# A helical minibinder against an HPt domain

The starting design is a 63-residue minibinder that lays two helices against a mostly helical face of an HPt domain-containing protein from Eubacteriales. All structures and binding outcomes here are computed, and none is measured.

Target: MTTAECYALIGADYTEVLRRMGNEDRVRRFLLKFAEEPSYGLLCRSVEAGDAKEAFRAAHSIKGVCLNLGLTALYRSAGDLCEELRGGAFTDAVPGLLRRVGEDYQKTINGIRELAQA

Starting design: MKPPTPDEEELIRLAPRLYEDLVRRFGDRREASENLEAFLRFAFAMFGLDPEILEALVARYRP

Modelled complex:
Amino acid sequence: MTTAECYALIGADYTEVLRRMGNEDRVRRFLLKFAEEPSYGLLCRSVEAGDAKEAFRAAHSIKGVCLNLGLTALYRSAGDLCEELRGGAFTDAVPGLLRRVGEDYQKTINGIRELAQA
Amino acid sequence: MKPPTPDEEELIRLAPRLYEDLVRRFGDRREASENLEAFLRFAFAMFGLDPEILEALVARYRP
Repeated sequence: MTTAECYALIGADYTEVLRRMGNEDRVRRFLLKFAEEPSYGLLCRSVEAGDAKEAFRAAHSIKGVCLNLGLTALYRSAGDLCEELRGGAFTDAVPGLLRRVGEDYQKTINGIRELAQA
Repeated sequence: MKPPTPDEEELIRLAPRLYEDLVRRFGDRREASENLEAFLRFAFAMFGLDPEILEALVARYRP
């Protein structure tokens, strides 16, 4: 599996990321490291613990990384959750937004793990 | 003061490219800086790079 095929599997825009990063090896290195990045785990634990400020920071981290890596679906879902949490409190919308983040995250991680196995 | 490693040098060169793209996307230097910071922190952490270099680089792009 190529890096471009991985982006297609995830449903993300490889052409834009390649232009932004300058070469495929750089894109591949960062993408593989994203699968090991702890912010999604921190996000889930922070929501469970009732720590809205930490949940906000974790969502913001996911959003910013995904924006630069061109992970468009996860960027949008993490961004929506990030905006909901910006006020420093959980709302009734948070469980649904977190579920969307989880779905997008799993699809992204599954694609990256297939790339790592190739 | 230690010279940057090759990976640190690469990120130092990449940062202005990412910043320029983010400014064009948002039309807002603060939003661009916040999103660049998130990416740089990820990259430095995942590659075990020097946090002093990270903080200097992040500070360069704060509005």

The binder's first helix runs along target Arg19, Arg20, Met21, Arg26 and Arg29, offering acidic side chains and leucines. Its second helix gathers Phe39, Phe42 and Phe47 around target Phe30. Substitutions come in pairs, so explanations that single out one are inferences.

## The rim and the patch around target Leu67

Round 1 makes Asp21Met/Met46Glu. Binder Asp21 forms salt bridges with target Arg19 and Arg20, while binder Met46 lies against target Lys33, Glu36 and Glu37. After these substitutions, the binder is predicted to lose affinity relative to the start. The new methionine touches target Arg20 but cannot replace the bridges, and the glutamate, despite a backbone hydrogen bond with target Lys33, probably repels target Glu36.

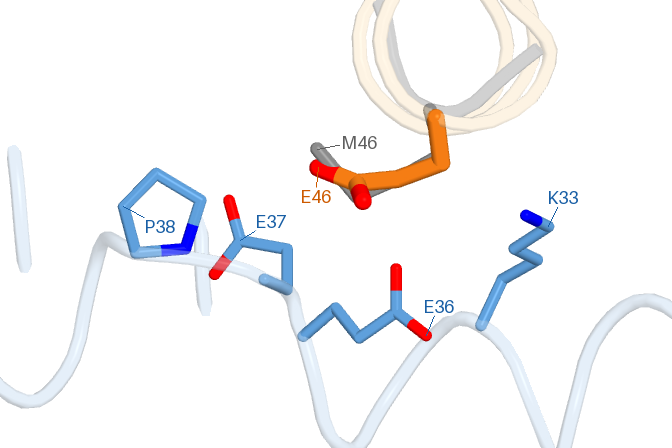
Met46Glu, with the old side chain gray, the new one orange, and target Lys33, Glu36, Glu37 and Pro38 blue. The close-ups each come from a single predicted structure, whose polar contacts are dashed; the description keeps to bonds found in a majority of the models.

Round 2, again from the start, makes Phe26Tyr/Met46Glu. Binder Phe26 rests on target Leu67. According to the prediction, this variant binds worse. Tyrosine keeps that contact, while the glutamate sits near both target Glu36 and Glu37, again suggesting repulsion.

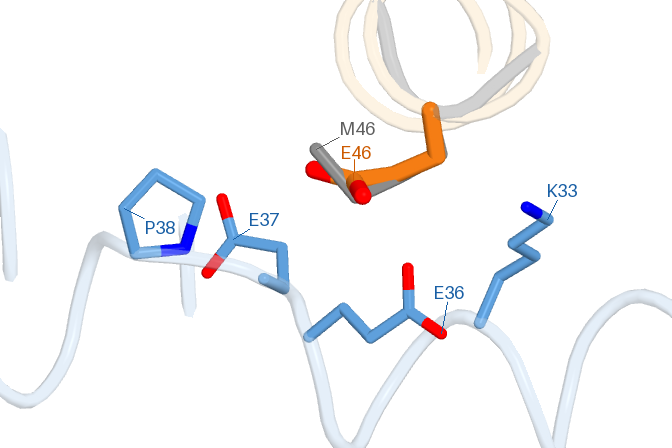
Met46Glu beside target Lys33, Glu36 and Glu37.

Round 3 makes Arg25Glu/Asn35Met. Binder Arg25 pairs with target Glu16 but lies near the like-charged target Arg20. Both old residues touch target Leu67, and the asparagine has a backbone hydrogen bond with target Asn68. In the model, the variant performs better than the start and is carried forward. The glutamate makes little contact, but methionine keeps the hydrogen bond and spreads across target His60, Lys63, Gly64 and Leu67. Broader packing and relief of repulsion may both contribute.

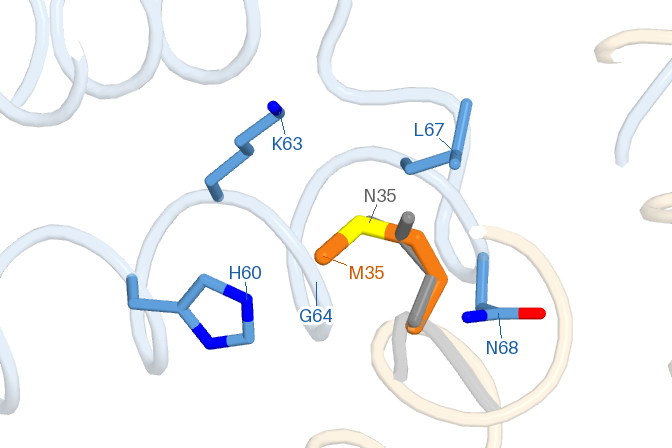
Asn35Met with target His60, Lys63, Gly64, Leu67 and Asn68.

## The aromatic center and its flanks

Round 4 makes Arg17Lys/Phe42Val. Binder Arg17 now lies near target Arg26, and binder Phe42 nestles among target Phe30, Lys33, Phe34, Glu37, Val65 and Leu69. The expected effect on affinity is strongly detrimental. Lysine only grazes target Arg19, and valine reaches just target Glu37 and Val65, probably leaving the pocket underfilled.

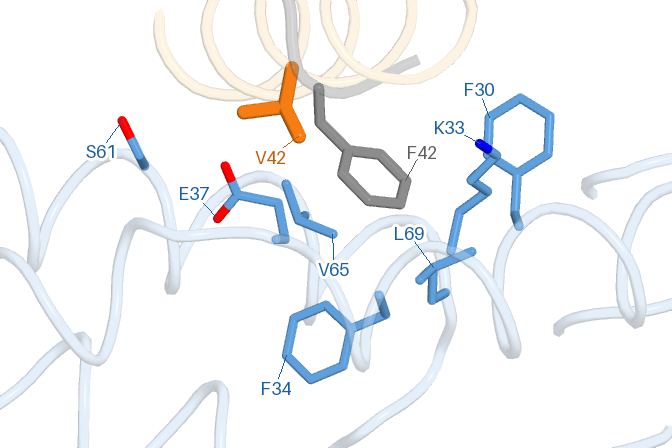
Phe42Val among target Phe30, Phe34, Glu37 and Val65.

Round 5 makes Glu10Tyr/Asp21Thr. Binder Glu10 bridges to target Arg26 and Arg29, and binder Asp21 to target Arg19. Afterward, predicted affinity is about level with the best design so far, which stays in place. Threonine has no lasting contact, but tyrosine leans on target Arg26 and Phe30 and hydrogen-bonds to the backbone of target Met21, perhaps offsetting the lost bridges.

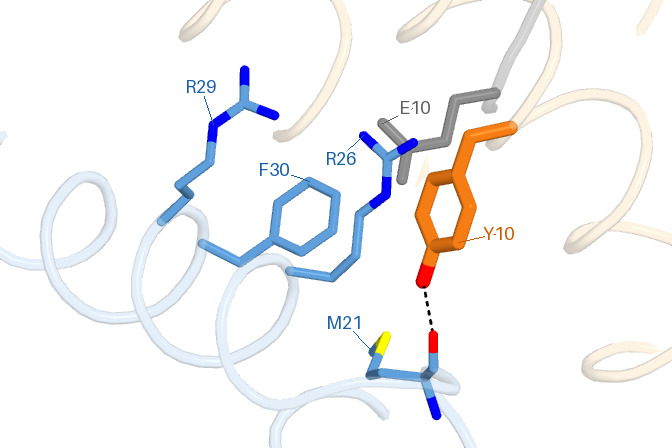
Glu10Tyr with target Met21, Arg26, Arg29 and Phe30.

Round 6 makes Phe26Ala/Glu31Asp. The phenylalanine covers target Leu67, and the glutamate pairs with target Lys63. The prediction has this variant binding far worse than the best design so far. Aspartate keeps the bridge and adds a hydrogen bond to target His60, whereas alanine falls short of the target, so the uncovered leucine is the likelier cause.

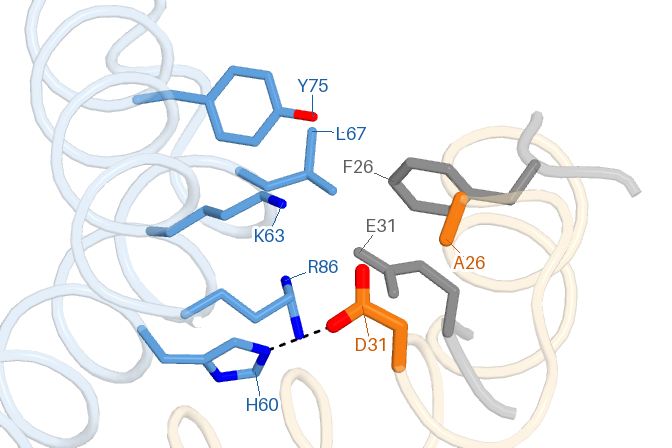
Phe26Ala/Glu31Asp with target His60, Lys63 and Leu67.

Round 7 makes Leu14Trp/Phe47Tyr. Binder Leu14 touches target Met21, and binder Phe47 meets target Arg29, Phe30 and Lys33. The modelled variant performs worse than the best design so far. Tyrosine keeps the same partners, and tryptophan adds contact with target Arg26 and a hydrogen bond to the backbone of target Arg20. These contacts do not explain the loss.

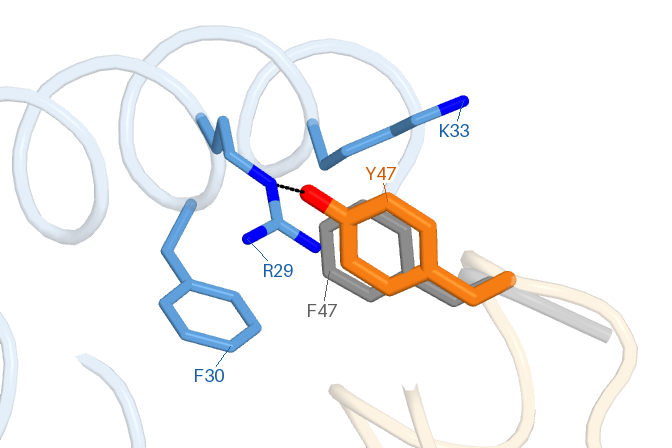
Phe47Tyr against target Arg29, Phe30 and Lys33.

## The charged edges

Round 8 makes Asp7Ala/Asp21Ala. Binder Asp7 pairs with target Arg29, while binder Asp21 pairs with target Arg19 but also sits near target Glu16. The predicted effect on affinity is beneficial, and both alanines are carried forward. Binder Ala7 makes no stable contact, binder Ala21 settles against target Arg20, and binder Arg17 gains a hydrogen bond to that residue's backbone. Exposed salt bridges are often worth little, so less repulsion and a closer fit may outweigh them.

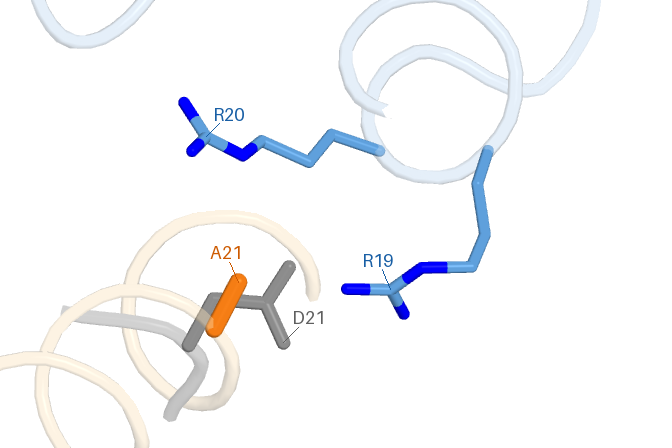
Asp21Ala beside target Arg19 and Arg20.

Round 9 makes Glu10Arg/Met46Glu. The old glutamate bridges to target Arg26 and Arg29, and the methionine spans target Lys33, Glu36 and Glu37. After this change, the binder is expected to lose much affinity relative to the best design so far. The model cannot place it reliably, plausibly because both new residues face charges of their own sign.

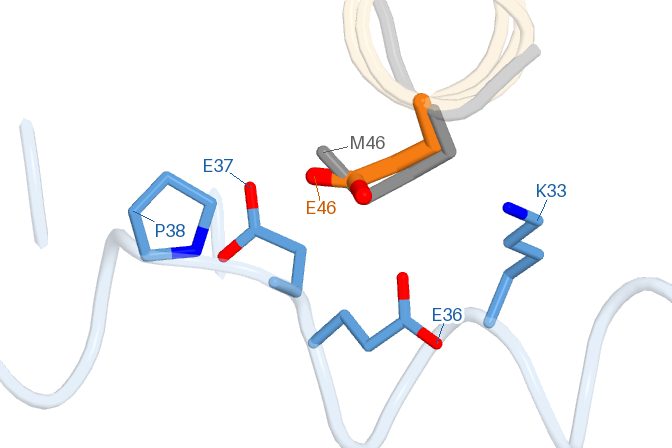
Met46Glu with target Lys33, Glu36, Glu37 and Pro38.

Round 10 makes Ala21Thr/Met46Phe, replacing that same methionine and the alanine on target Arg20. By the prediction, binding is far worse. Both new residues keep their partners and the ring also reaches target Pro38, but binder Arg17 loses its bond to target Arg20 and binder Leu14 leaves target Phe30. The added bulk may shift how the binder sits.

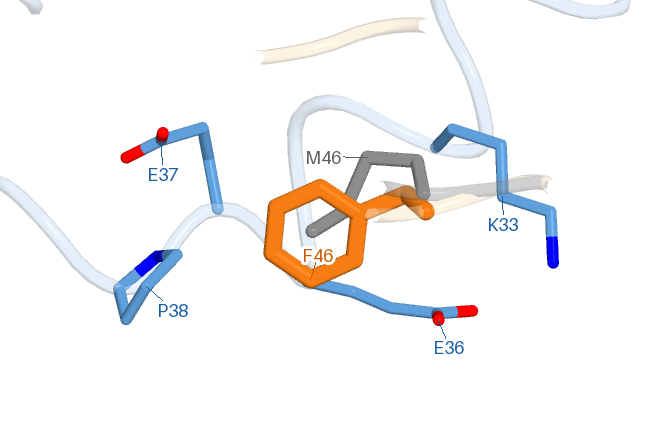
Met46Phe with target Lys33, Glu36, Glu37 and Pro38.

## Around target Met21 and Phe30

Round 11 makes Met35Leu/Phe39Arg. Binder Met35 covers the patch around target Gly64, and binder Phe39 contacts target Met21, Phe30, Asn68 and Leu69. Computationally, the variant performs far worse than the best design so far. No dependable binding arrangement emerges, and burying a charge among largely nonpolar residues is a likely reason.

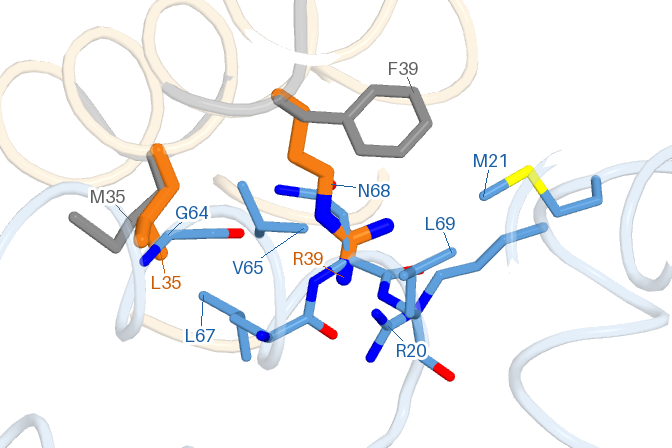
Met35Leu/Phe39Arg laid onto the earlier design's pose, with target Met21, Gly64, Leu67, Asn68 and Leu69.

Round 12 makes Leu14Ile/Arg17His. The leucine touches target Met21, Arg26 and Phe30, and the arginine hydrogen-bonds to the backbone of target Arg19 and Arg20. The computed effect on affinity is severely detrimental. Isoleucine retains only target Arg26, and histidine merely brushes target Arg20. Apparently neither has the shape or reach of the residue it replaces.

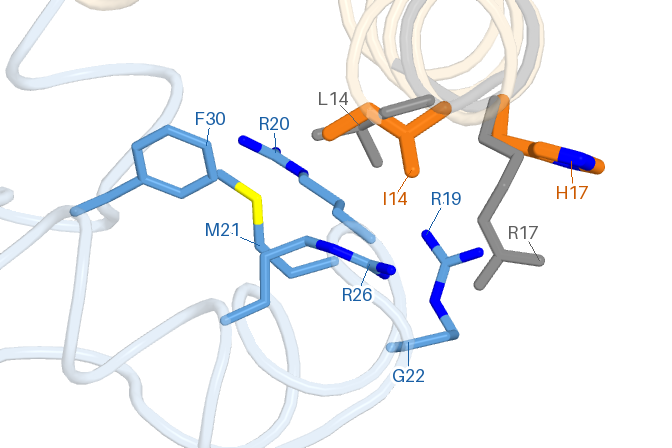
Leu14Ile/Arg17His with target Arg19, Arg20, Met21, Arg26 and Phe30.

Round 13 makes Ala43Trp/Met46Lys. The alanine sits against target Phe30, and the methionine along target Lys33, Glu36 and Glu37. With these substitutions, predicted affinity falls far below the best design so far. The binder's placement is uncertain, perhaps because tryptophan cannot fit in an alanine's space.

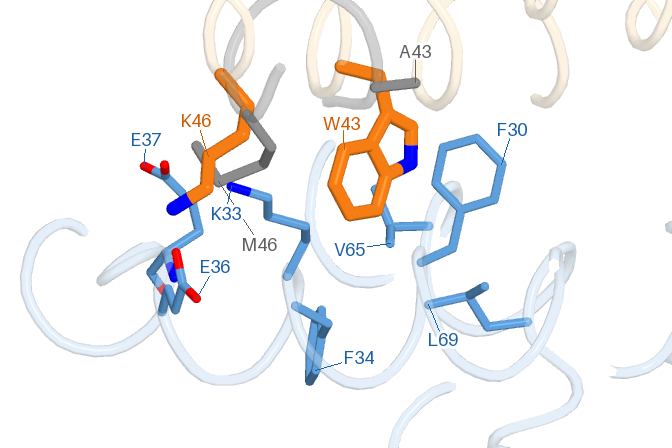
Ala43Trp/Met46Lys with target Phe30, Lys33, Glu36 and Glu37.

Round 14 makes Phe42Trp/Phe47Asn, replacing two rings that both touch target Phe30 and Lys33. The model predicts worse binding than for the best design so far. Tryptophan keeps most pocket contacts and hydrogen-bonds to target Glu37, but asparagine hardly reaches the target, so lost aromatic packing may be responsible.

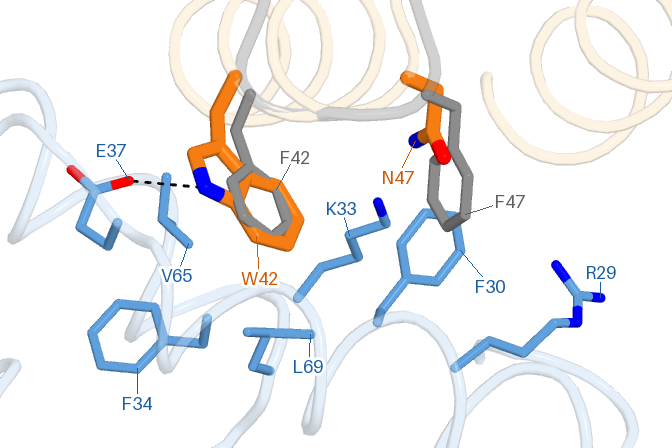
Phe42Trp/Phe47Asn with target Arg29, Phe30, Lys33, Phe34 and Glu37.

Round 15 makes Ala21Gln/Phe42Arg. The alanine touches target Arg20, and the phenylalanine fills the pocket by target Phe30, Phe34 and Val65. Against the target, the variant is predicted to perform far worse. The model finds no convincing complex, consistent with a charge being poorly tolerated in this mostly nonpolar pocket.

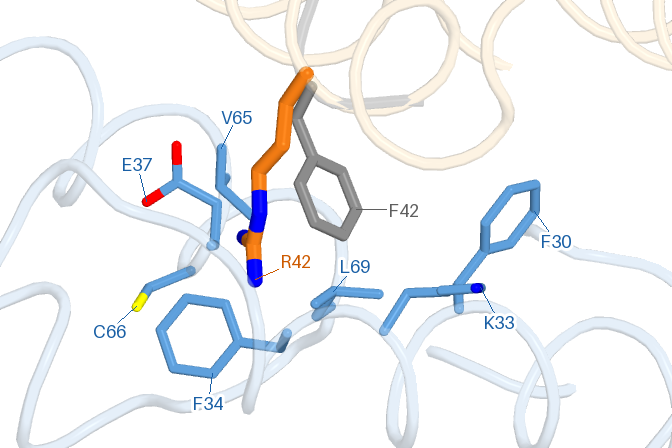
Phe42Arg laid onto the earlier design's pose, with target Phe30, Phe34, Val65 and Leu69.

Round 16 makes Arg17Leu/Leu18Ile. The arginine bonds to the backbone of target Arg19 and Arg20, and binder Leu18 rests on target Arg20 and Met21. The expected effect on affinity is detrimental. The new leucine, whose side chain cannot hydrogen-bond, loses touch with the target, and isoleucine keeps only target Arg20. Either loss could matter.

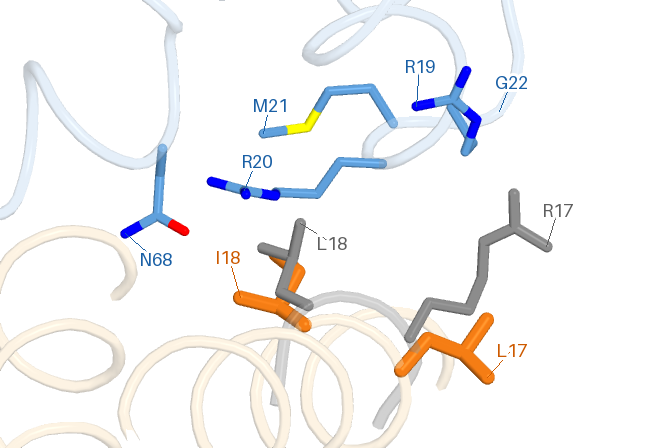
Arg17Leu/Leu18Ile with target Arg19, Arg20 and Met21.

## From target Leu67 to Lys33

Round 17 makes Glu25Tyr/Phe42Met. The glutamate now pairs with target Arg20, and the phenylalanine occupies its pocket beside target Phe30 and Phe34. After the change, the binder shows a large predicted loss in affinity. Tyrosine trades the bridge for contact with target Leu67, while methionine, like valine earlier, reaches only target Glu37 and Val65. This suggests that the pocket needs a ring as well as hydrophobicity.

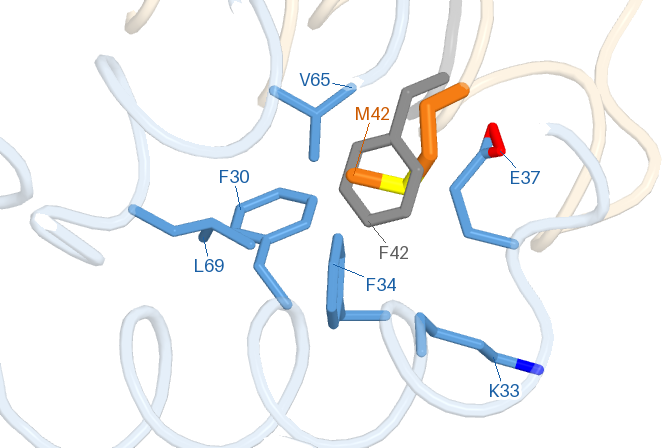
Phe42Met among target Phe30, Phe34, Glu37 and Val65.

Round 18 makes Phe26Leu/Met46Ala. The phenylalanine covers target Leu67, and the methionine touches target Lys33, Glu36 and Glu37. According to the prediction, the variant binds better than the best design so far, and it is kept. Leucine preserves the contact that alanine at position 26 gives up, while binder Ala46 touches only target Lys33. Binder Leu22 gains contact with target Asn68, and binder Glu34 a hydrogen bond to target His60, so the smaller side chains may let the helices settle more comfortably.

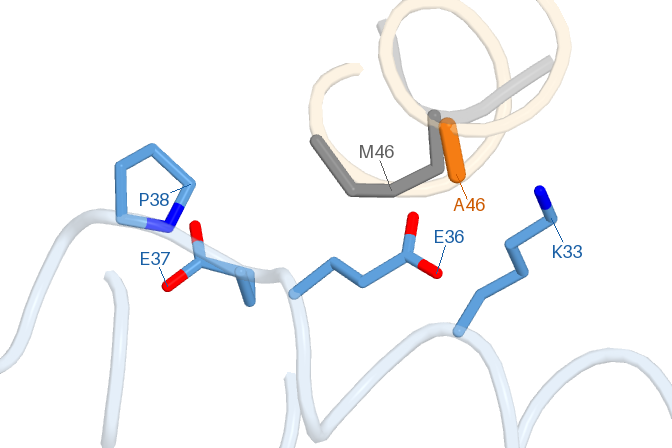
Met46Ala with target Lys33, Glu36, Glu37 and Pro38.

## The whole interface

The overall best design carries Asp7Ala/Asp21Ala/Arg25Glu/Phe26Leu/Asn35Met/Met46Ala. Its interface is modelled with confidence, and it is predicted to bind far better than the start.

Final design: MKPPTPAEEELIRLAPRLYEALVRELGDRREASEMLEAFLRFAFAAFGLDPEILEALVARYRP

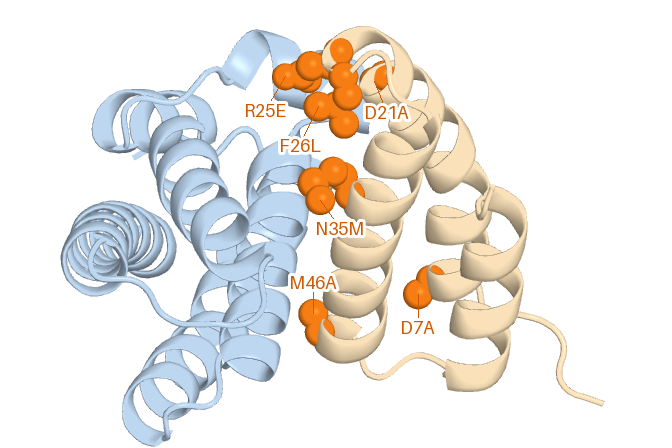
The final complex, with the target pale blue, the binder pale orange and the side chains that differ from the start as orange spheres.

The predictions favor a binder with an aromatic core of Phe39, Phe42 and Phe47 around target Phe30, with a small Ala43 alongside. On the binder's first helix, they favor leucines at 14 and 18, an arginine at 17 that reaches the target backbone, and glutamate at 10, where tyrosine may also serve. Near target Leu67, they favor binder Met35 and a nonpolar residue at 26 long enough to make contact. Around the rim, the preferred design has alanine at binder positions 7, 21 and 46 and glutamate at 25, though none is tested alone.

The same predictions argue against charge in the core, nonaromatic replacements for its rings, isoleucine in place of the binder's leucines at 14 and 18, bulk at 43, and acidic or bulky residues at 46.